The target here is a TRAM domain-containing protein from a viral metagenome, and the chain shown may be just one domain of it. TRAM domains are small beta-barrel folds generally associated with RNA binding. The binder is a nanobody, a single antibody domain that reaches its target mostly through three loops, CDR1, CDR2 and CDR3. Nothing below was measured: the structures are modelled, and every verdict on binding comes from a computed estimate of the interface.

Target: MKGDRIQVRAIRGKEGSIVSRLPDGKIVLFSKIDPLSANIKINDVVEGEIMYDTSKYIVLKPNTIISTTEPILLEGQLHLDADGSAFVNIEENSINEYRGAIEDGKKVRVEI

Starting nanobody: QVQLVESGGGSVQAGGSLRLSCAASGQTSSINVWGWFRQAPGKEREGVAALFYLLLNMYYADSVKGRFTVSLDNAKNTVYLQMNSLKPEDTALYYCAAAENYDDPALTPSSYAYWGQGTQVTVSA

Folding the sequences together gives this model.
Amino acid sequence: MKGDRIQVRAIRGKEGSIVSRLPDGKIVLFSKIDPLSANIKINDVVEGEIMYDTSKYIVLKPNTIISTTEPILLEGQLHLDADGSAFVNIEENSINEYRGAIEDGKKVRVEI
Amino acid sequence: QVQLVESGGGSVQAGGSLRLSCAASGQTSSINVWGWFRQAPGKEREGVAALFYLLLNMYYADSVKGRFTVSLDNAKNTVYLQMNSLKPEDTALYYCAAAENYDDPALTPSSYAYWGQGTQVTVSA
Repeated sequence: MKGDRIQVRAIRGKEGSIVSRLPDGKIVLFSKIDPLSANIKINDVVEGEIMYDTSKYIVLKPNTIISTTEPILLEGQLHLDADGSAFVNIEENSINEYRGAIEDGKKVRVEI
Repeated sequence: QVQLVESGGGSVQAGGSLRLSCAASGQTSSINVWGWFRQAPGKEREGVAALFYLLLNMYYADSVKGRFTVSLDNAKNTVYLQMNSLKPEDTALYYCAAAENYDDPALTPSSYAYWGQGTQVTVSA
């Protein structure tokens, strides 16, 4: 709703743009007239106010960049078992670069 | 209630430049989309340029891309159309338009709620 304050995580959009998505998948665009929008980076958590709300997208005015994070990119081999299960065997060199930032048991999303 | 007043029209030779202005008054804080339209004698009104302010998205008719530039001075509630490399076929009555909302497309006259009276642009060969 226009005027509501929300928190979103910045993600990569088309052609290197920085956007977000609501839980229902609706696109969040950051207003370009606010200079804080130029400081938003991938994985930042942004608190802002809804300025424009349509059936296709919203436009958010950023008020605060709550956190700044970059994605940790790991490389490995995808293994597919005959029973339909899958896992990724992460290469040691890939994980060693980030060992201090990665905890055992951390939930992650794999993109192929 | 929004009122739009165009200015800057006139006569110019082909290859010349003009800058149109459109000043808005009234409940201007609700305007999110600005448009420029034109109508030549015997033709339908056509979209020329539009600006979605919050995203600074700019839209242009193919016939004017690279020659015309839309811009906004939000502090003055004034939208501009810089017209360079003018051609005789650009001769028309140019209208400013504004909307609170649009879903698409930005160059469709029915998407705009507020209209100016128009300013004449005449480009001689």

Numbering is sequential along each chain, so the nanobody positions don't follow an antibody scheme.

The site on the target combines strand residues (L29, F30, M51, Y52, D53, Y57 and V59) with loop residues (K2, S31, K32, I33, T54 and S55). It is a greasy, aromatic patch with polar and charged residues around it.

In the starting model, CDR2 does most of the work. The binder's L54 sits against the target's I33, M51, Y52 and V59, and its backbone hydrogen-bonds to S31 and K32. Binder L55 covers L29 and V59, L56 lies on K32 and I33, Y53 touches I33, and F52 rests on Y52 and Y57. From CDR1, N32 leans on the target's Y52. From CDR3, the backbone of Y102 hydrogen-bonds to that same Y52.

Each round below is compared with the incumbent, the best design up to that point.

### Round 1: V to L at position 33, F to Y at position 52

With V to L at position 33 and F to Y at position 52, the predicted affinity of the binder for the target falls. The incumbent stays. In it, V33 in CDR1 has no steady contact with the target, while F52 in CDR2 packs against the target's Y52 and Y57. The variant has no dependable modelled pose, so its new contacts are unknown. One possible reason is that tyrosine brings a polar hydroxyl to a spot where phenylalanine offered only a greasy ring, but the two mutations came together and neither can be blamed alone.

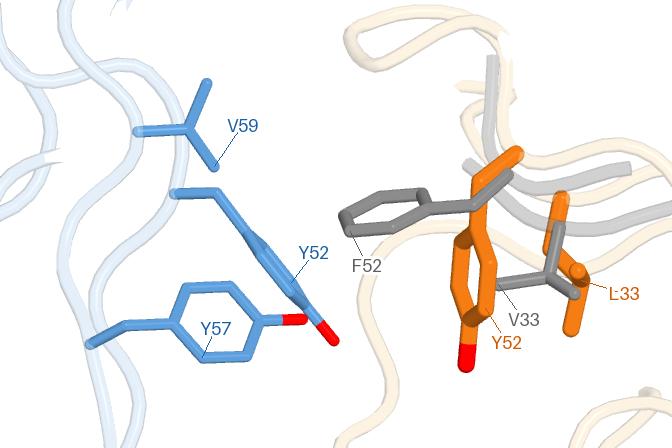
V to L at position 33 and F to Y at position 52, with the old side chains in gray, the new ones in orange and the target's Y52, Y57 and V59 in blue. The close-ups each come from a single predicted structure, whose polar contacts are dashed; the text follows the consensus of the predictions, so the two can differ.

### Round 2: Y to D at position 53, L to I at position 55, L to I at position 56

Under Y to D at position 53 and L to I at positions 55 and 56, the interface with the target is predicted to become weaker. The incumbent stays. All three residues are in CDR2: Y53 packs on the target's I33, L55 on L29 and V59, and L56 on K32 and I33. The model can't place the variant reliably, so what replaces those contacts is unclear. Aspartate is the most drastic swap, and a likely problem is that it puts a negative charge where an aromatic ring met a greasy isoleucine. The two isoleucines keep the greasy character but change the shape, and their share of the loss can't be separated out.

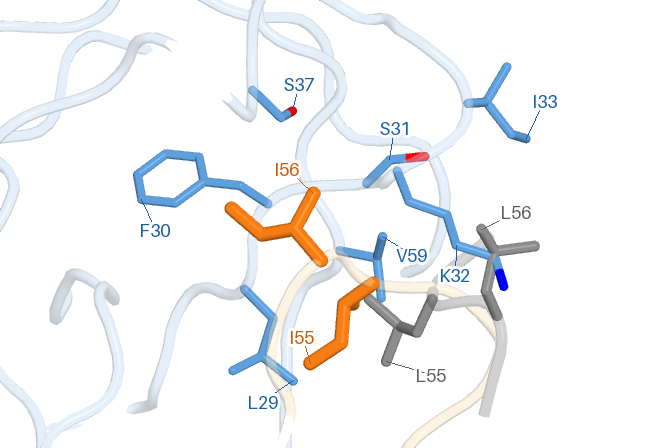
L to I at positions 55 and 56, shown with the target's L29, F30, S31, K32, I33, S37 and V59.

### Round 3: L to Y at position 56

In the L to Y variant at position 56, the binder's predicted hold on the target is much weaker. The incumbent stays, and this time a single mutation accounts for the change. L56 lies in CDR2 against the target's K32 and I33. With tyrosine there, no trustworthy pose comes out of the modelling, so the new side chain's surroundings can't be read. Tyrosine is bulkier than leucine and carries a hydroxyl, so a plausible explanation is that it doesn't fit where the leucine did.

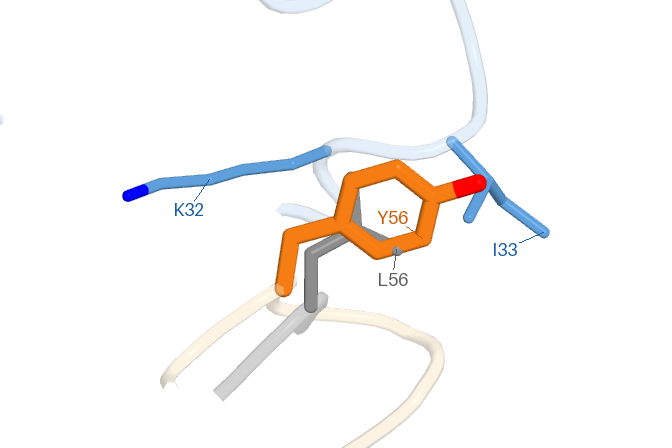
L to Y at position 56, beside the target's K32 and I33.

### Round 4: N to D at position 32

N to D at position 32 is predicted to weaken binding to the target by a wide margin. The incumbent stays. N32 is in CDR1 and packs on the target's Y52. Aspartate is almost the same size as asparagine, so the main difference is a negative charge in place of a neutral amide. That charge, next to an aromatic ring, is the likely cost. The variant's pose is too uncertain to show where D32 ends up.

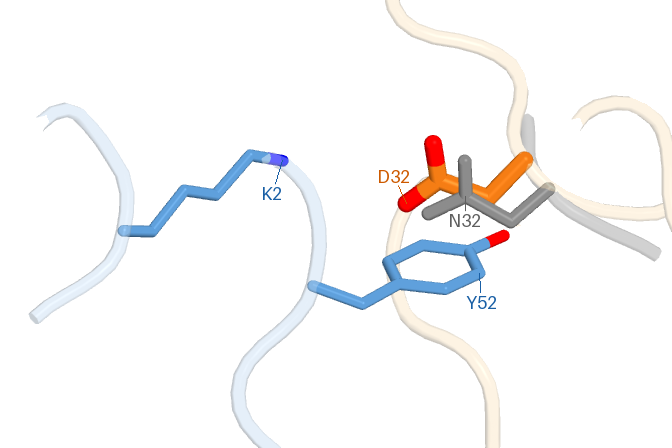
N to D at position 32, with the target's K2 and Y52.

### Round 5: V to L at position 33, Y to S at position 102

The predicted grip of the variant with V to L at position 33 and Y to S at position 102 on the target tightens, by a large margin. It becomes the incumbent. L33 now just reaches the target's Y52, where V33 had no steady contact. In CDR3, S102 keeps the hydrogen bond to Y52, because the backbone makes it and not the side chain.

Other contacts appear around them. The side chain of N32 hydrogen-bonds to the backbone of the target's M51, the side chain of N101 does the same with the backbone of D53, and F52 also packs on V59. Perhaps the smaller serine leaves CDR3 room to settle closer. The gain belongs to the pair, since neither mutation is tested alone.

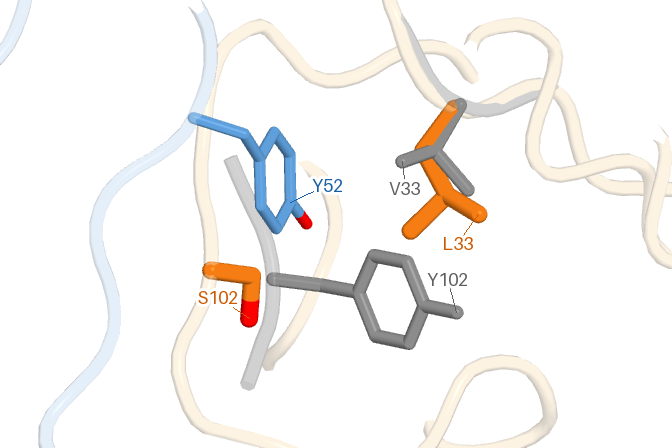
V to L at position 33 and Y to S at position 102, with the old binder laid onto the new pose near the target's Y52.

### Round 6: L to H at position 54, L to Y at position 55, N to H at position 101

With L to H at position 54, L to Y at position 55 and N to H at position 101, the predicted affinity of the binder for the target falls sharply. The incumbent stays. L54 is the most connected residue in CDR2, touching the target's I33, M51, Y52 and V59 and bonding through its backbone to S31 and K32. L55 packs on L29 and V59. N101 in CDR3 packs on Y52 and hydrogen-bonds to the backbone of D53. The variant has no reliable pose to compare. Replacing two greasy leucines with more polar rings probably suits this patch badly, though the three mutations can't be told apart.

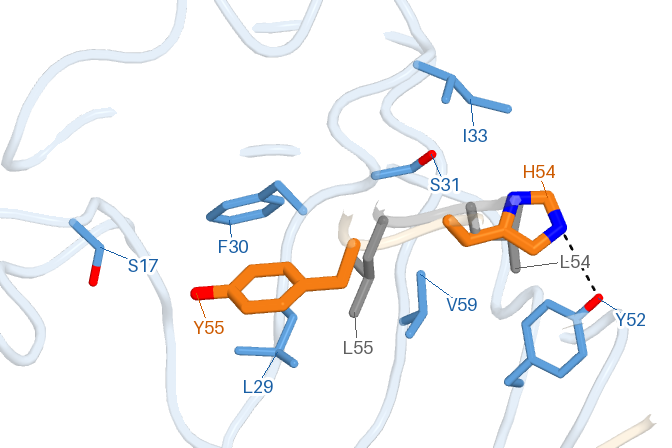
L to H at position 54 and L to Y at position 55, with the target's S17, L29, F30, S31, I33, Y52 and V59.

### Round 7: F to L at position 52

Under F to L at position 52, the interface with the target is predicted to become stronger. The variant is the new incumbent, and the mutation stands alone. F52 packed on the target's Y52, Y57 and V59, while L52 packs only on Y52. Elsewhere, the binder's N101 now also packs on K2. Fewer contacts at the mutated position wouldn't suggest a gain, so the contact picture doesn't fully explain this one. A cautious guess is that the smaller leucine lets neighboring residues settle better.

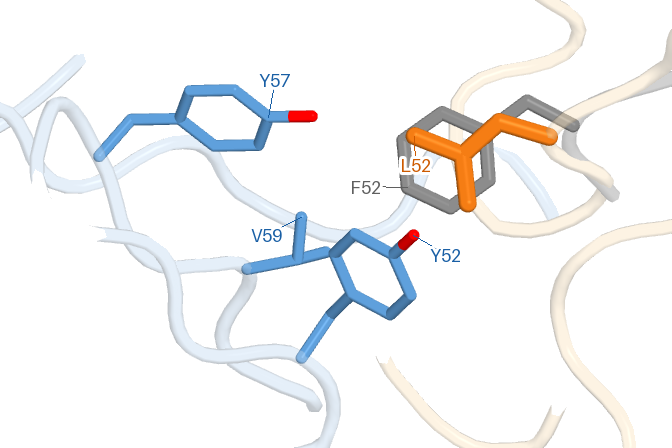
F to L at position 52, with the target's Y52, Y57 and V59.

### Round 8: N to W at position 32, E to S at position 100

In the variant with N to W at position 32 and E to S at position 100, the binder's predicted hold on the target is much weaker. The incumbent stays. W32 still packs on the target's Y52 but lacks the hydrogen bond that N32 made to the backbone of M51. In CDR3, the backbone of E100 bonded to K2, whereas S100 makes only slight contact with Y52. Binder L52 also loses its packing on Y52, and N101 loses K2 and Y52. The bulky tryptophan may be pushing its neighbors out of place, but the two mutations came together.

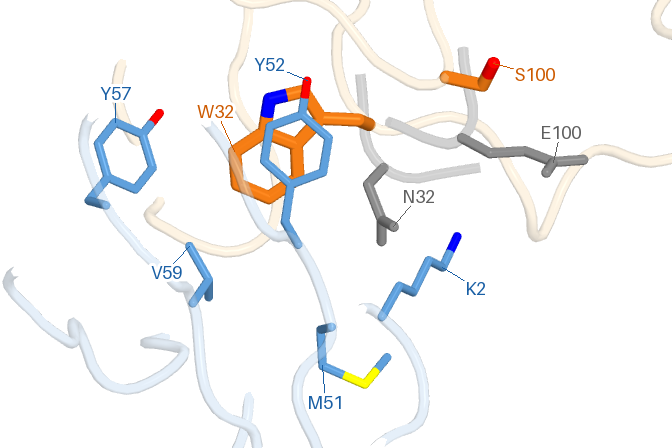
N to W at position 32 and E to S at position 100, with the target's K2, M51, Y52, Y57 and V59.

### Round 9: L to F at position 52, M to K at position 58, S to Y at position 102

L to F at position 52, M to K at position 58 and S to Y at position 102 are together predicted to weaken binding to the target greatly. The incumbent stays. Locally, little looks wrong: F52 still packs on the target's Y52, K58 has no steady contact, just like M58, and Y102 keeps its backbone hydrogen bond to Y52 while adding packing on it. The losses are nearby. N32 no longer bonds to the backbone of M51, and both E100 and N101 let go of K2. Two larger rings may crowd the neighboring residues, though no single mutation can be held responsible.

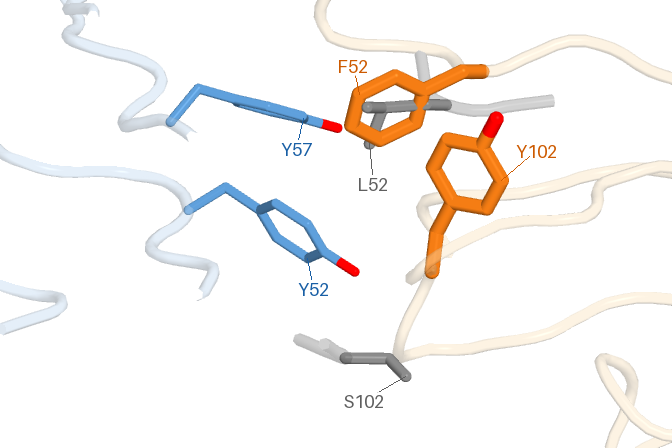
L to F at position 52 and S to Y at position 102, with the target's Y52 and Y57.

### Round 10: L to Y at position 52, E to K at position 100, S to Y at position 102

The predicted grip of the variant with L to Y at position 52, E to K at position 100 and S to Y at position 102 on the target loosens badly. The incumbent stays. There, L52 packs on the target's Y52, the backbone of E100 bonds to K2, and the backbone of S102 bonds to Y52. The variant's modelled pose is too shaky to say which of these survive. Lysine at position 100 puts a positive charge near the target's own positively charged K2, so repulsion is a reasonable suspect among three.

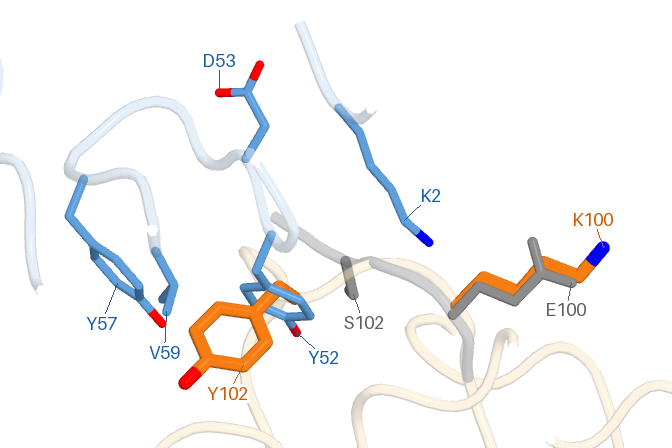
E to K at position 100 and S to Y at position 102, with the variant laid onto the earlier design's pose near the target's K2, Y52, D53, Y57 and V59.

### Round 11: N to I at position 32, Y to K at position 53, D to L at position 103

With N to I at position 32, Y to K at position 53 and D to L at position 103, the predicted affinity of the binder for the target drops a long way. The incumbent stays. N32 packs on the target's Y52 and bonds to the backbone of M51, and Y53 packs on I33. D103 in CDR3 packs on T54 and S55 and hydrogen-bonds to S55, including its backbone. No confident placement exists for the variant. Still, isoleucine and leucine side chains can't form hydrogen bonds, which probably costs the binder at positions 32 and 103.

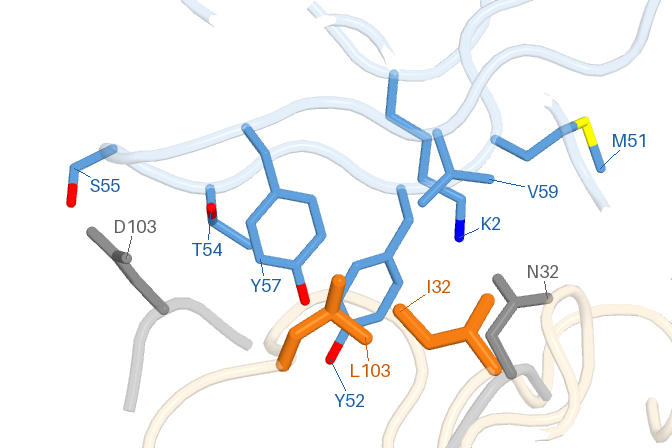
N to I at position 32 and D to L at position 103, with the variant laid onto the earlier design's pose near the target's K2, M51, Y52, T54, S55, Y57 and V59.

### Round 12: N to W at position 32, T to S at position 108

Under N to W at position 32 and T to S at position 108, the interface with the target is predicted to become far weaker. The incumbent stays. W32 packs on the target's Y52 and hydrogen-bonds to it, but the bond from N32 to the backbone of M51 is gone. So are the packing of L52 on Y52 and the contacts that E100 and N101 made with K2. Position 108, in CDR3, has no steady contact before or after. The larger side chain at position 32 may gain its own contacts at its neighbors' expense.

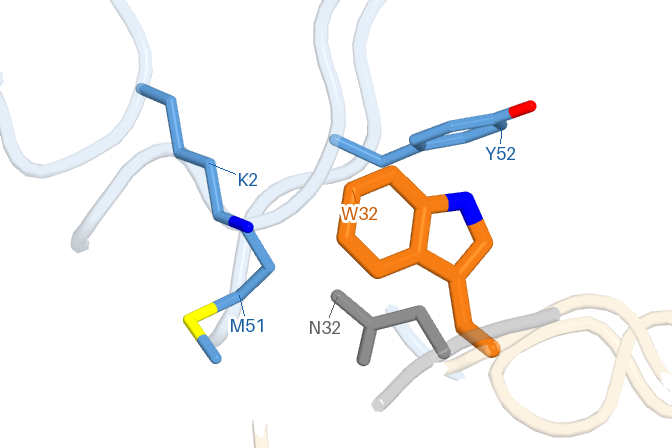
N to W at position 32, with the target's K2, M51 and Y52.

### Round 13: N to V at position 32, L to V at position 55, D to Q at position 103

In the variant with N to V at position 32, L to V at position 55 and D to Q at position 103, the binder's predicted hold on the target is much weaker. The incumbent stays. The contacts at stake are those of N32 with M51 and Y52, L55 with L29 and V59, and D103 with T54 and S55. The modelling gives no pose firm enough to show what the new residues do. Valine can't replace asparagine's side-chain hydrogen bond, which is one likely cost, but the three mutations share the result.

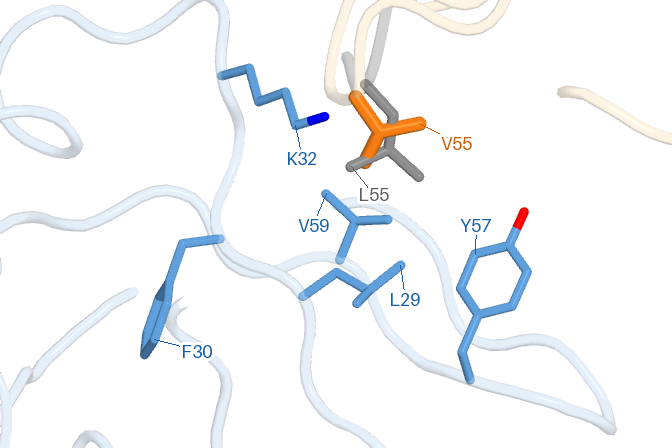
L to V at position 55, with the target's L29, F30, K32, Y57 and V59.

### Round 14: S to G at position 30, N to W at position 32

S to G at position 30 and N to W at position 32 are together predicted to weaken binding to the target severely. The incumbent stays. Both positions are in CDR1. Residue 30 only brushes the target's K2, with serine or with glycine. W32 packs on Y52 but doesn't bond to the backbone of M51, and the K2 contacts of E100 and N101 disappear. Since position 30 looks much the same in both models, the bulk of tryptophan is the likelier source of trouble, though this pair can't prove it.

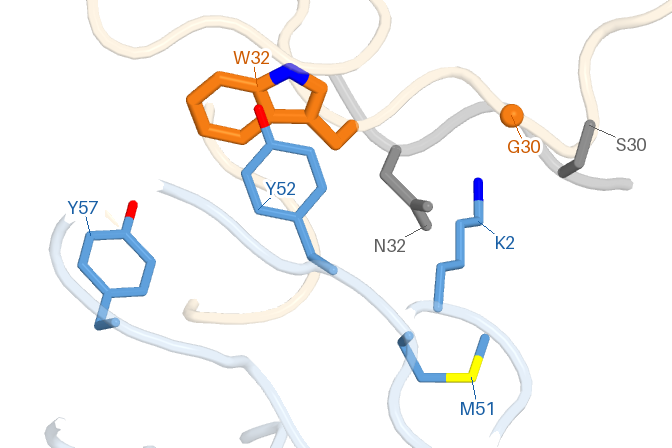
S to G at position 30 and N to W at position 32, with the target's K2, M51, Y52 and Y57.

### Round 15: L to W at position 33, Y to F at position 53

The predicted grip of the variant with L to W at position 33 and Y to F at position 53 on the target loosens dramatically. The incumbent stays. W33 makes more contact than L33 did, packing on the target's Y52 and hydrogen-bonding to it. F53 still packs on I33, and D104 picks up a hydrogen bond to Y57. Against that, N32 loses the backbone of M51, and E100 and N101 lose K2. A large ring at position 33 may disturb the residues around it, so local gains don't guarantee a better interface.

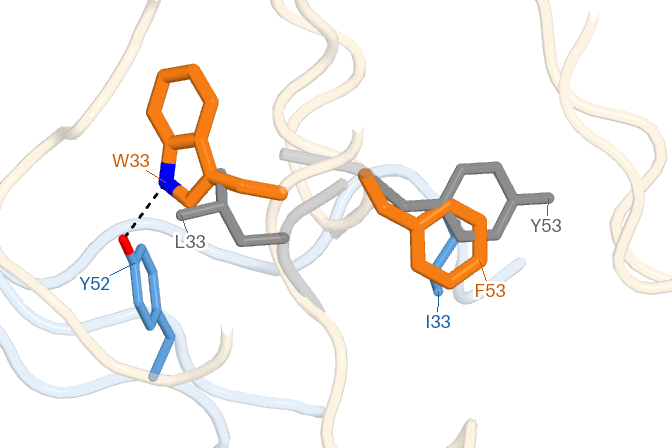
L to W at position 33 and Y to F at position 53, with the target's I33 and Y52.

### Round 16: N to W at position 32

With N to W at position 32 and nothing else, the predicted affinity of the binder for the target falls steeply. The incumbent stays. W32 packs on the target's Y52, but the hydrogen bond to the backbone of M51 is missing, L54 no longer packs on M51, and E100 and N101 lose K2. This isolates the tryptophan: on this incumbent, it is costly by itself. The likely reason is its size, which the surrounding residues don't seem to accommodate.

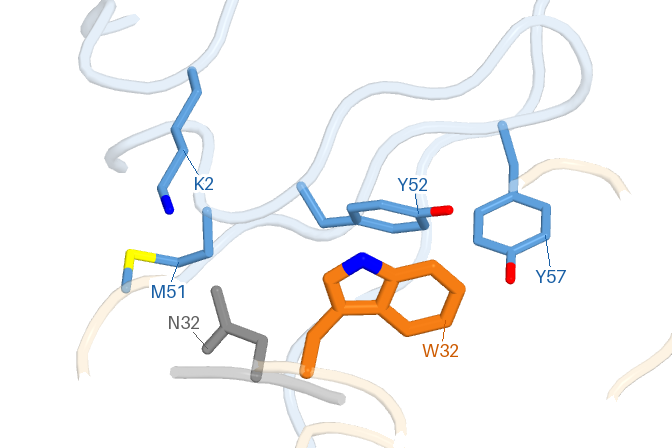
N to W at position 32 as a single mutation, with the target's K2, M51, Y52 and Y57.

### Round 17: N to W at position 32, E to S at position 100, T to S at position 108

Under N to W at position 32, E to S at position 100 and T to S at position 108, the interface with the target is predicted to become stronger. This variant is the new incumbent. W32 now packs on the target's I33, M51 and Y52, a broader footing than in the earlier tryptophan variants. The backbone of S100 keeps the hydrogen bond to K2, and position 108 still has no steady contact.

The wider packing of W32 probably makes up for the lost asparagine bond. Why it takes all three mutations is not clear from the contacts: tryptophan alone, with S100 only, or with S108 only was predicted to be far worse. The credit goes to the combination.

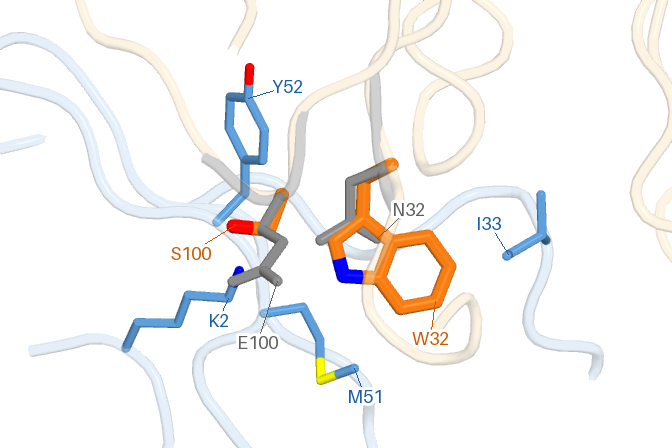
N to W at position 32 and E to S at position 100, with the target's K2, I33, M51 and Y52.

### Round 18: Y to M at position 53, L to M at position 54

In the variant with Y to M at position 53 and L to M at position 54, the binder's predicted hold on the target is much weaker. The incumbent stays. Y53 packs on the target's I33, and L54 packs on I33, M51, Y52 and V59 while its backbone bonds to the backbone of K32. The variant's pose isn't dependable enough to compare. Methionine is greasy too, so polarity is no obvious culprit. Its greater flexibility may make it a poorer fit, but the two mutations aren't separated.

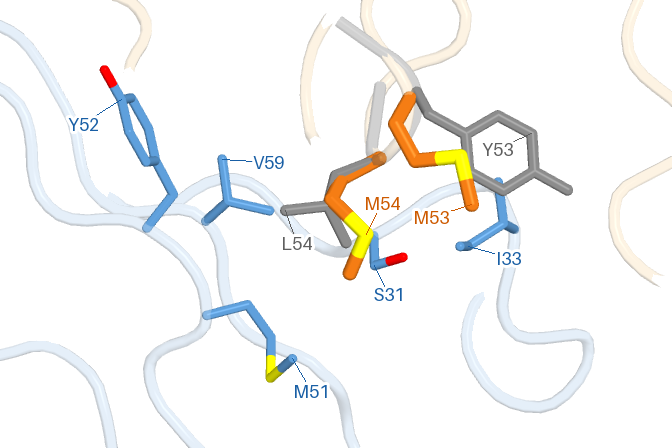
Y to M at position 53 and L to M at position 54, with the target's S31, I33, M51, Y52 and V59.

### The final design, and what this target wants

The best design overall is the one from round 17, predicted to bind far better than the starting nanobody, with a confidently modelled interface. Whether it really binds is unknown.

Final nanobody: QVQLVESGGGSVQAGGSLRLSCAASGQTSSIWLWGWFRQAPGKEREGVAALLYLLLNMYYADSVKGRFTVSLDNAKNTVYLQMNSLKPEDTALYYCAAASNSDDPALSPSSYAYWGQGTQVTVSA

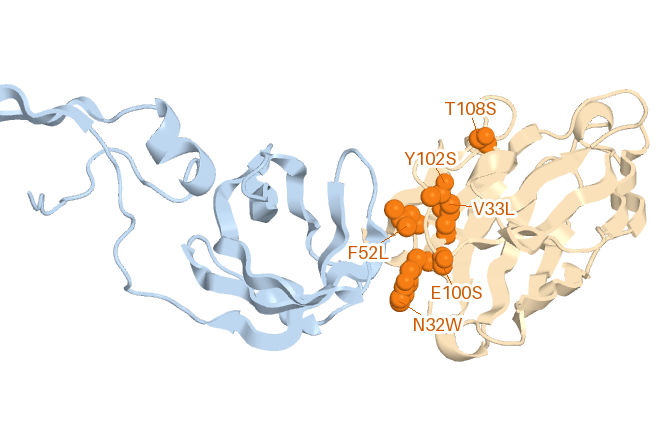
The whole final complex, with the target in pale blue, the binder in pale orange and the side chains that differ from the start as orange spheres.

The predictions favor a greasy CDR2 core. Leucines at positions 54, 55 and 56 cover the target's L29, I33, M51, Y52 and V59, along with K32. Tyrosine at position 56 fails on its own. The other replacements at these three positions (H and M at 54; I, Y and V at 55; I at 56) all lose, but always in company. At position 52, leucine beats phenylalanine in a clean test, and both variants with tyrosine there do worse, again alongside other mutations. Y53 is worth keeping on I33, since D, K, F and M all appear only in losing combinations.

Position 32 faces the target's Y52 and M51 and depends on context. Asparagine works through a hydrogen bond and packing. Tryptophan works only together with S100 and S108. Aspartate fails alone, and I and V fail in combinations. Leucine at position 33 arrives with S102 in a large gain, while tryptophan there is in a losing pair.

In CDR3, the backbone does much of the holding, at position 100 to K2 and at position 102 to Y52. Small serines at both sites suit the final design, and the variants that put tyrosine back at 102 lose. N101 and D103 look worth keeping for their polar contacts with D53, T54 and S55, though their replacements were never tested alone.

What to avoid, on these predictions, is charge or extra polarity in the greasy patch, a positive charge near K2, and bulky rings added without checking what they do to their neighbors.